A minibinder against a Pseudomonas HNH endonuclease motif protein

The starting design was a 64-residue minibinder that rested two helices and a long C-terminal loop against a Pseudomonas protein containing an HNH endonuclease signature motif. All structures and binding outcomes here were computed, and none was measured.

Target sequence, possibly one domain of the protein: MEQNITAELLRGLLFYCPENGSFTWLQRPARLFSSETHWKRWNTCYAGKRAGSVCTTPEGYKRRIIGIFGKIYLEHRLAWLYMTGEWPEEQIDHINQISTDNRWSNIRPATHTENARNAPKRKDNSSGITGVGLHKASGRWRARVNLSGSSIFLGYFKEKRDAELAVTNFRIKHGYTSLHGAERN

Starting binder: MKVRLELEKFTDDEVRVLFMAASRFLKRNRDSKYRPYARQMKDQLTFYMIDNDIHGPPDYPDLE

Structure prediction before any mutation:
């Protein structure tokens, strides 16, 4: 499974208010912490407070983001997961074009027939070939995969196809190995 | 003004260290005249990490 959280986990960690677009940290159970002191400190610092922060993309747009267990998520995609139970298959647009306004009434799937077709300029690729992205500065395609919560770098490739092949072959090998491992482990 | 980091030249662990350093600078230096540079670095590192699926340590504090 990709390292993305599930709707069930998300709803256990955060409350999303569809009317104002905010996420708020819920209290966390002690079992998520190595000590009672860390548990109490976390809840004192964060529970009941608005989650996330605003970042500016390289293109100059503002986005709200939330860090959850070491991974950084885009809030508008989390809002979609929270409300629908599934990660969006497409980009999520803001109807009023204010990219920090994540009210449920203000977000929708980008239903374009024209996608950025693995174009060197776009990187929100949770769509088809997870783990392949264009590195704009070099013009090369980076390939990486997540395995058991760890990110494994497969290399940079001049051609997109070669990066895709590396990811695909890695997943086949580890999917095949996982099936055999499950039988024997 | 934009901070110019050639992040493709760093390993994932180097990116994590840079991200943690910029984050810590912002937490500890609330009145520094250098905060806008640190903010720009952190923003650039953040989106690079998203684009390249680079995760922080599991016990990394949630982003501000």
């Amino acid at each position: 499974m990709e390292q993305n959280i599930t709707a069930e986990l998300l709803r256990g960690l955060l409350f999303y208010c569809p009317e104002n677009g905010s996420f708020t940290w819920l209290q966390r159970p002690a079992r998520l912490f190595s000590s009672e002191t860390h548990w109490k400190r976390w809840n004192t610092c964060y529970a009941g407070k608005r989650a996330g922060s605003v970042c500016t993309t390289p293109e100059g747009y503002k986005r709200r983001i939330i860090g959850i267990f070491g991974k950084i998520y885009l809030e508008h995609r989390l809002a979609w997961l929270y409300m629908t139970g599934e990660w969006p298959e497409e980009q999520i647009d803001h109807i009023n074009q204010i990219s920090t306004d994540n009210r449920w009434s203000n977000i929708r799937p980008a239903t374009h027939t024209e996608n950025a077709r693995n174009a060197p300029k776009r990187k929100d690729n949770s769509s088809g070939i997870t783990g392949v992205g264009l590195h704009k500065a070099s013009g090369r395609w980076r390939a990486r995969v997540n395995l058991s919560g760890s990110s494994i770098f497969l290399g940079y490739f001049k051609e997109k196809r070669d990066a895709e092949l590396a990811v695909t072959n890695f997943r086949i090998k580890h999917g095949y190995t996982s099936l055999h491992g499950a039988e024997r482990n | 003004m934009k901070v110019r980091l050639e992040l493709e030249k760093f390993t994932d662990d180097e990116v994590r260290v840079l991200f943690m350093a910029a984050s810590r600078f912002l937490k500890r230096n609330r009145d520094s005249k250098y905060r806008p540079y640190a903010r720009q670095m952190k923003d650039q590192l953040t989106f690079y990490m998203i684009d390249n699926d680079i995760h922080g340590p599991p016990d990394y504090p949630d982003l501000e």

The binder's second helix laid D43, T46 and F47 against target C55, while binder F19, T46, M49 and I50 gathered around target I72. Binder D12, D53 and D62 formed salt bridges with target R142, K71 and R28, respectively. Each design was made from, and compared with, the best so far, called the parent sequence.

The first design carried N52→V in the second helix, where asparagine had hydrogen-bonded to target R142 and packed against R144. Predicted binding was reduced, and the binder could not be placed reliably. Valine's side chain cannot form hydrogen bonds, so it probably suited these arginines less well.

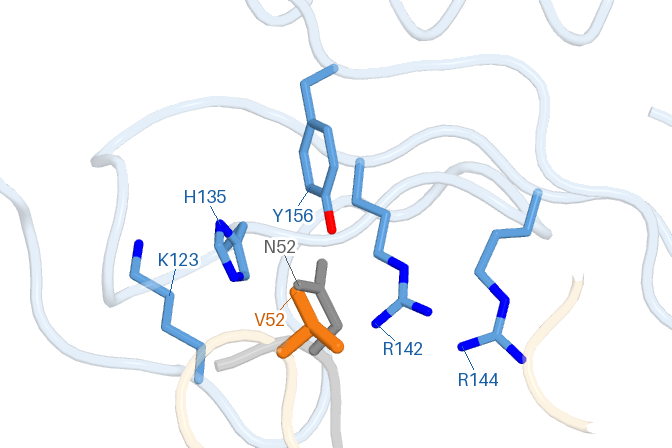
N52→V near target R142 and R144, with the old side chain gray, the new one orange and target residues blue. The close-ups each come from a single predicted structure, whose polar contacts are dashed; a bond that most other predictions lack is treated as absent in the text.

Next came T46→A/P61→M/E64→Q. Helical T46 had rested on target C55 and I72, while in the loop P61 had grazed target Y46 and E64 had grazed target G52 and S53. The design came out ahead in the prediction and became the parent sequence. In a shifted pose, M61 packed against target Y46, A46 lightly met target I65 and I72, and Q64 brushed target W25, W42, Y46 and G67. Binder I50 and L63 gained contact with target L74 and G70, respectively, although D12 and N52 lost hold of target R142. Flexible methionine plausibly fitted the aromatic surface better than proline, but no substitution was tested alone.

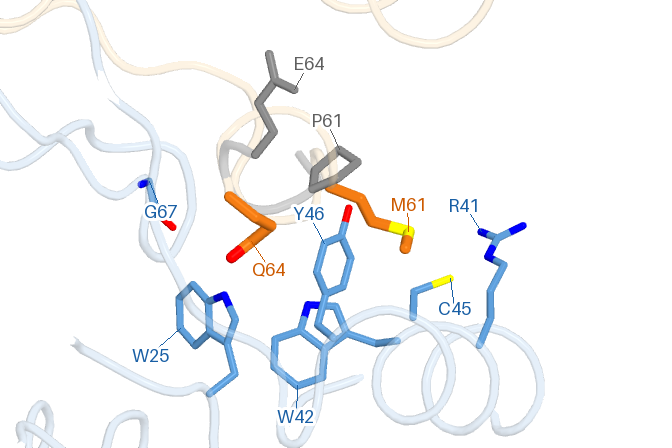
P61→M and E64→Q near target W25, W42 and Y46, with the old binder laid onto the new pose.

In A46→R/H55→L, the replaced alanine had lain at the edge of target I65 and I72, and the loop histidine against target K71. The pair was predicted to destabilize the complex greatly. The binder sat differently, with R46 against target C55, I65 and I72, and L55 only skimming target G70 and K71. A bulky charge on a nonpolar patch, looser loop packing, or both may have been responsible.

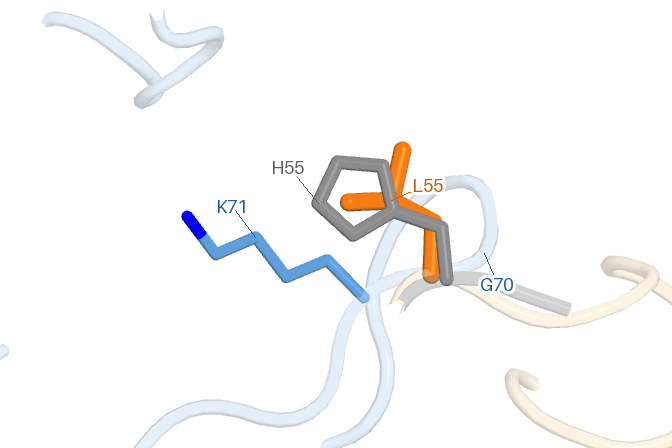
H55→L beside target G70 and K71, with the old binder laid onto the new pose.

D53→W/P58→A altered the loop, where the aspartate now lay against the similarly charged target E2 and the proline against target F69. This design fell far behind in the prediction. No dependable pose emerged, and any relief of charge repulsion was perhaps outweighed by tryptophan's bulk or the loss of proline's rigidity.

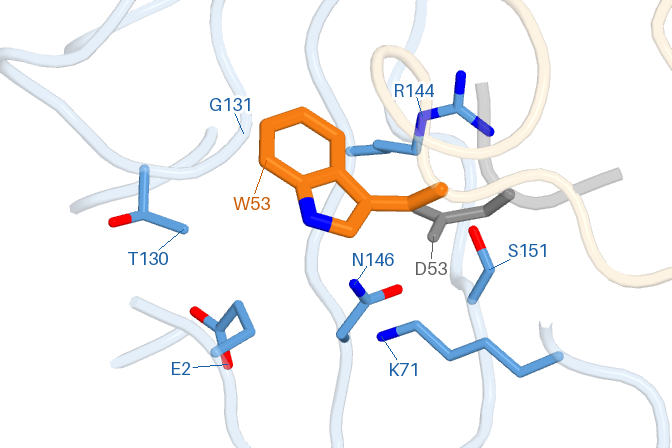
D53→W with target E2, K71 and R144.

D12→E/F47→Q changed a first-helix aspartate, then without a steady partner, and the phenylalanine spanning target C55, T56, T57, R63 and I65. Predicted binding was sharply reduced. The pose shifted, E12 remained unengaged, and Q47 offered only a hydrogen bond to target R63. Loss of the ring's broad packing was the likelier cause, though it was not isolated.

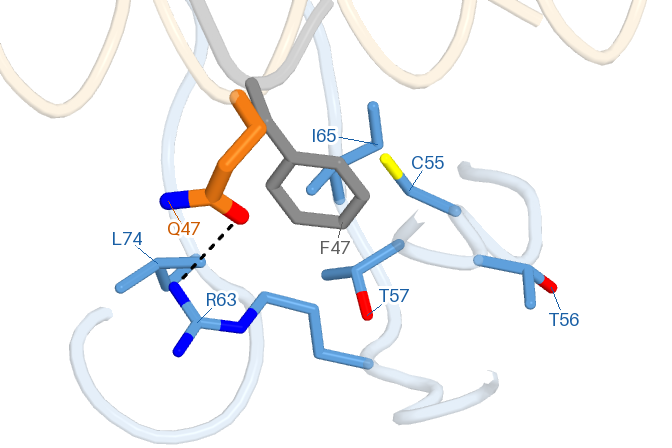
F47→Q among target C55, T56, T57, R63 and I65.

A46→L/F47→M/D53→I replaced the alanine near target I65 and I72, the neighboring aromatic ring, and the aspartate beside target E2. Together they were expected to hurt binding severely. The new contacts were uncertain, but crowding at binder position 46 and removal of the ring were both plausible costs.

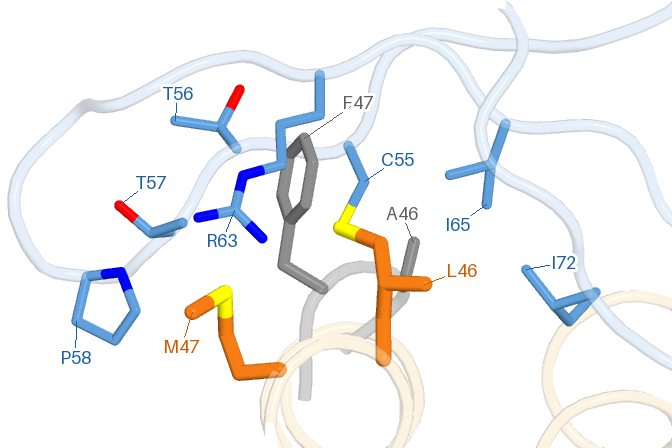
A46→L and F47→M near target C55, R63, I65 and I72.

In M1→Y/F10→V/A46→D, only the alanine had touched the target, lightly, at I65 and I72; the others were loop residues without steady partners. The design came out far behind in the prediction and had no reliable placement. A carboxylate beside isoleucines may have been costly to strip of water, although the other substitutions could have disturbed the fold.

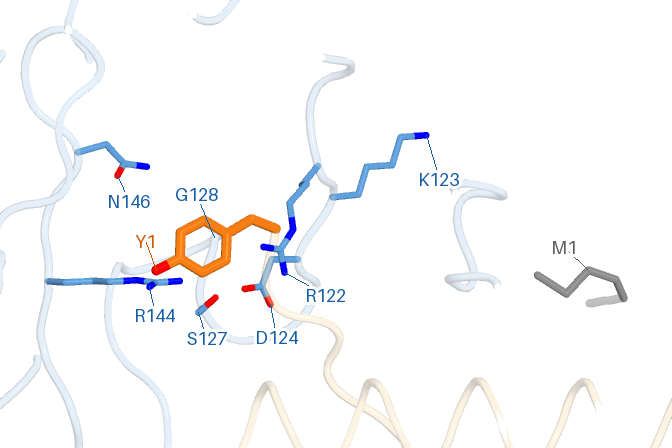
M1→Y near target R122, K123 and D124, with the variant laid onto the earlier pose.

D31→R/D43→Y/P57→D involved a free loop aspartate, a helical aspartate hydrogen-bonded to the backbone of target T56, and a proline grazing target G70. The combination was predicted to destabilize the complex strongly, and its pose was unresolved. Tyrosine probably could not reproduce the short aspartate's hydrogen bond, though its share of the loss was unknown.

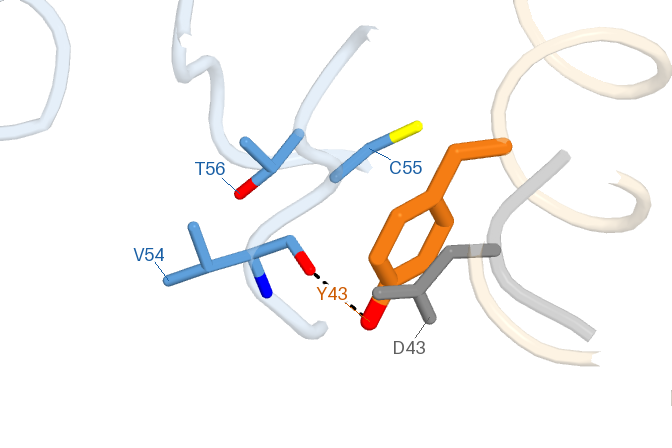
D43→Y beside target V54, C55 and T56.

Y48→S removed a second-helix ring that had no persistent target contact. Predicted binding was reduced. Serine made no steady contact either, so the interface did not explain the result.

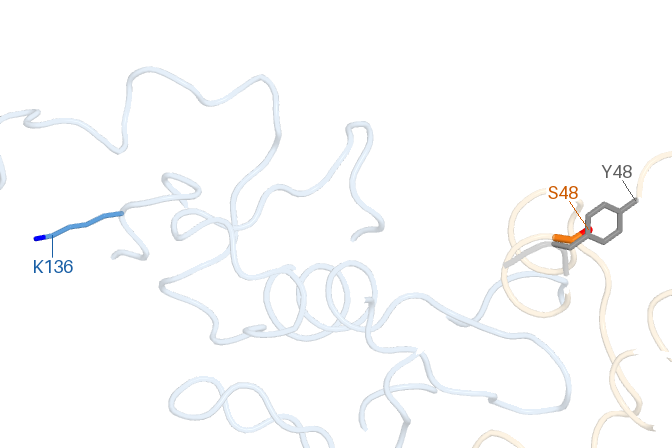
Y48→S near target K136.

A21→S/G56→L paired a first-helix position off the interface with a loop glycine whose backbone hydrogen-bonded to that of target G70. The substitutions were expected to help, and both were carried forward. As the pose shifted, L56 kept the hydrogen bond and added packing against target G70, while binder L63 reached target G67. S21 found no partner, suggesting, without proving, that the new leucine mattered more.

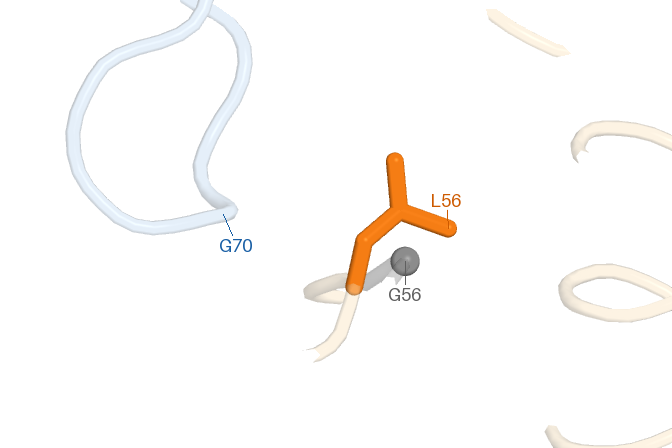
G56→L beside target G70.

S23→V/D62→G changed a first-helix residue and a loop residue, neither of which then held the target steadily. Predicted binding improved, making this the parent sequence. The new residues also lacked steady contacts, but binder L63 gained a backbone hydrogen bond with target G67, while F19 left target I72. Glycine may have let the neighboring backbone settle, although valine could also have contributed.

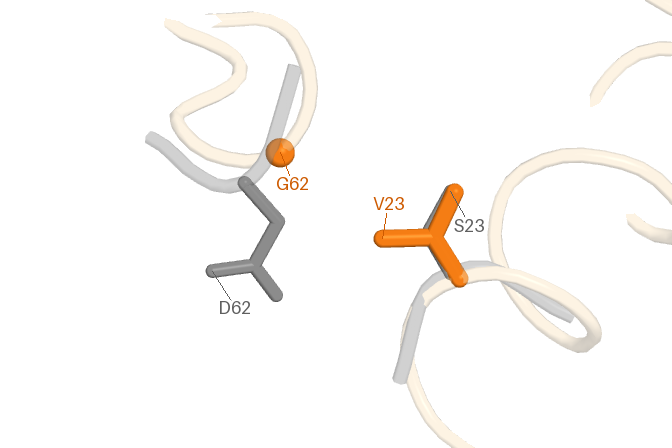
S23→V and D62→G, with no target residue close enough to be drawn.

A46→L/F47→Y/L56→R replaced the alanine bordering target I65 and I72, the phenylalanine over target C55 and R63, and the leucine on target G70. The prediction put this design far behind, without a trustworthy pose. Added bulk in the helix or added charge in the loop might have spoiled the fit.

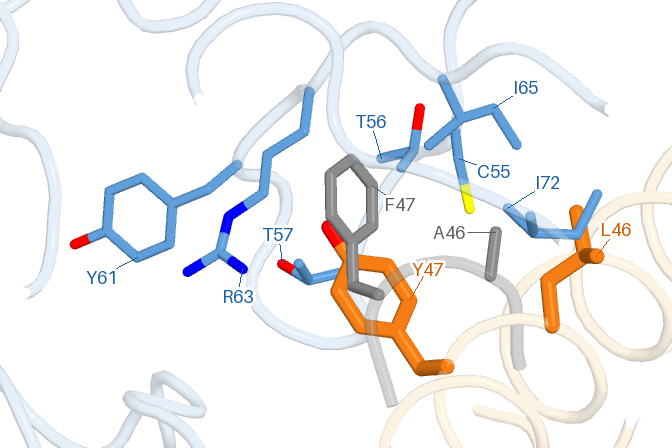
A46→L and F47→Y near target C55, R63, I65 and I72.

L63→F stood alone. This loop leucine had packed against target G67, G70 and I72 and shared a backbone hydrogen bond with G67. The substitution was predicted to stabilize the complex and was kept. F63 settled on target I65 and I72, while binder F19, F47 and M61 gained packing with target I72, P58 and R41, respectively. Binder M49 left target I72, and the salt bridge from D12 to target R142, which had re-formed, was lost. The larger ring probably covered the isoleucine patch well enough to offset these losses and that of the backbone bond.

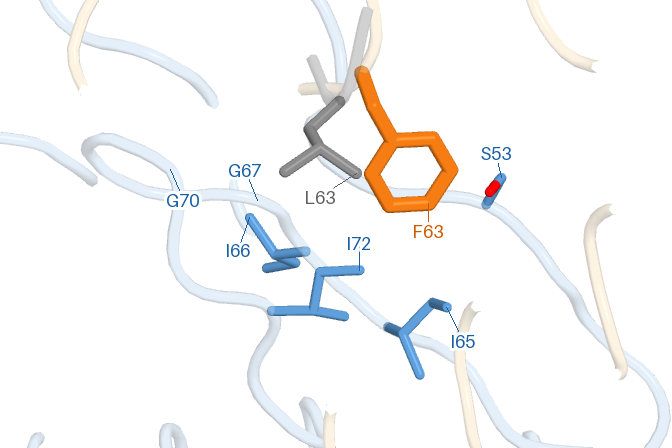
L63→F among target I65, G67, G70 and I72.

E8→N changed a loop residue whose backbone hydrogen-bonded to that of target A137. Predicted binding was essentially unchanged, and the parent sequence stayed. The pose shifted and N8 held no steady contact, suggesting that this bond contributed little.

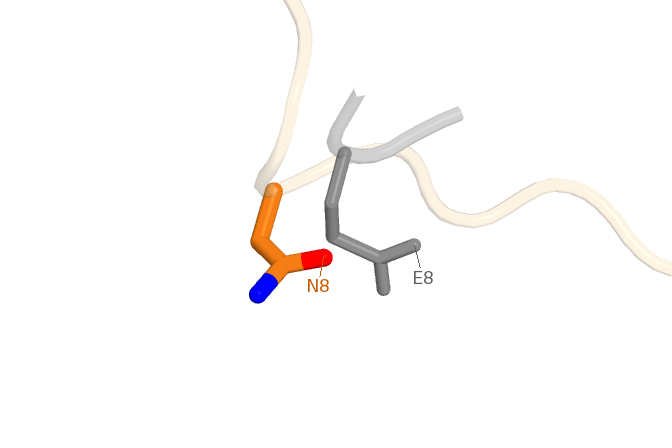
E8→N, with no target residue close enough to be drawn.

In Y48→V/P58→K, the helical tyrosine had by now brushed target H135, and the loop proline target F69 and G70. The design came out behind in the prediction. V48 had no steady partner, yet K58 packed against target F69, and binder M49, M61 and F63 gained contact with target I72, C45 and G67, respectively. These contacts did not account for the decline, though both designs lacking Y48 fared worse, hinting at a structural role.

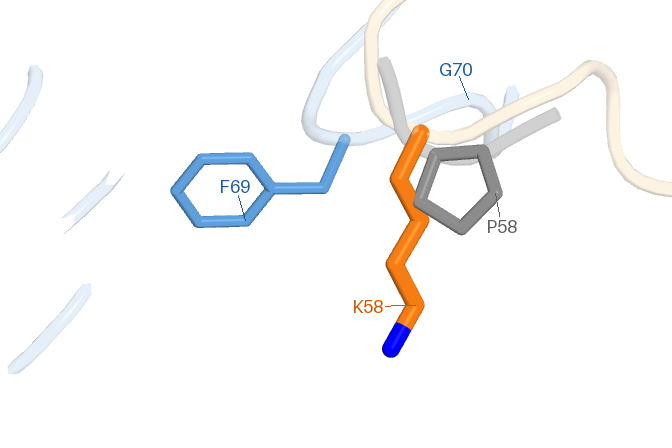
P58→K beside target F69 and G70.

The best design overall combined A21→S/S23→V/T46→A/G56→L/P61→M/D62→G/L63→F/E64→Q. It came out far ahead of the start in the prediction, with a confidently modelled interface.

Final binder: MKVRLELEKFTDDEVRVLFMSAVRFLKRNRDSKYRPYARQMKDQLAFYMIDNDIHLPPDYMGFQ

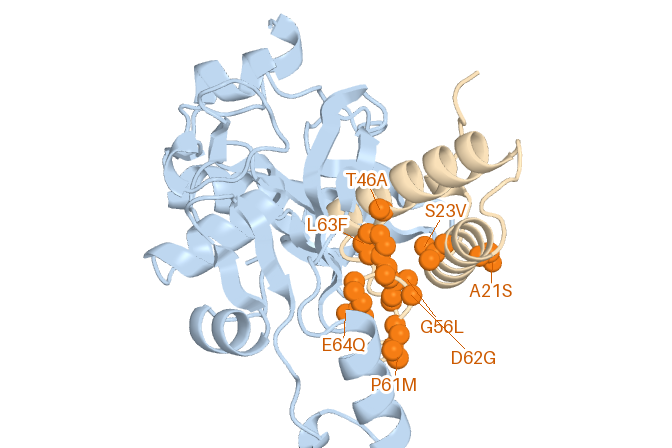
The final complex, with the target pale blue, the binder pale orange and side chains differing from the start as orange spheres.

The predictions favored a binder that covered the target's strands around C55, I65 and I72 with nonpolar side chains: phenylalanine at binder positions 47 and 63, supported by F19 and I50, with a small alanine at 46. Polar links bordered this patch, from binder D43 to the target T56 backbone, N52 to target R142, and D53 to target K71, on which binder H55 also rested. The favored loop placed L56 on target G70, M61 on target R41, W42 and Y46, and Q64 on target W25 and Y46, with glycine at binder position 62. The predictions disfavored valine at binder position 52 and removal of Y48. Designs with a large or charged residue at 46, or a replacement for F47 or D43, all fell far behind in predicted binding, although each also carried other substitutions.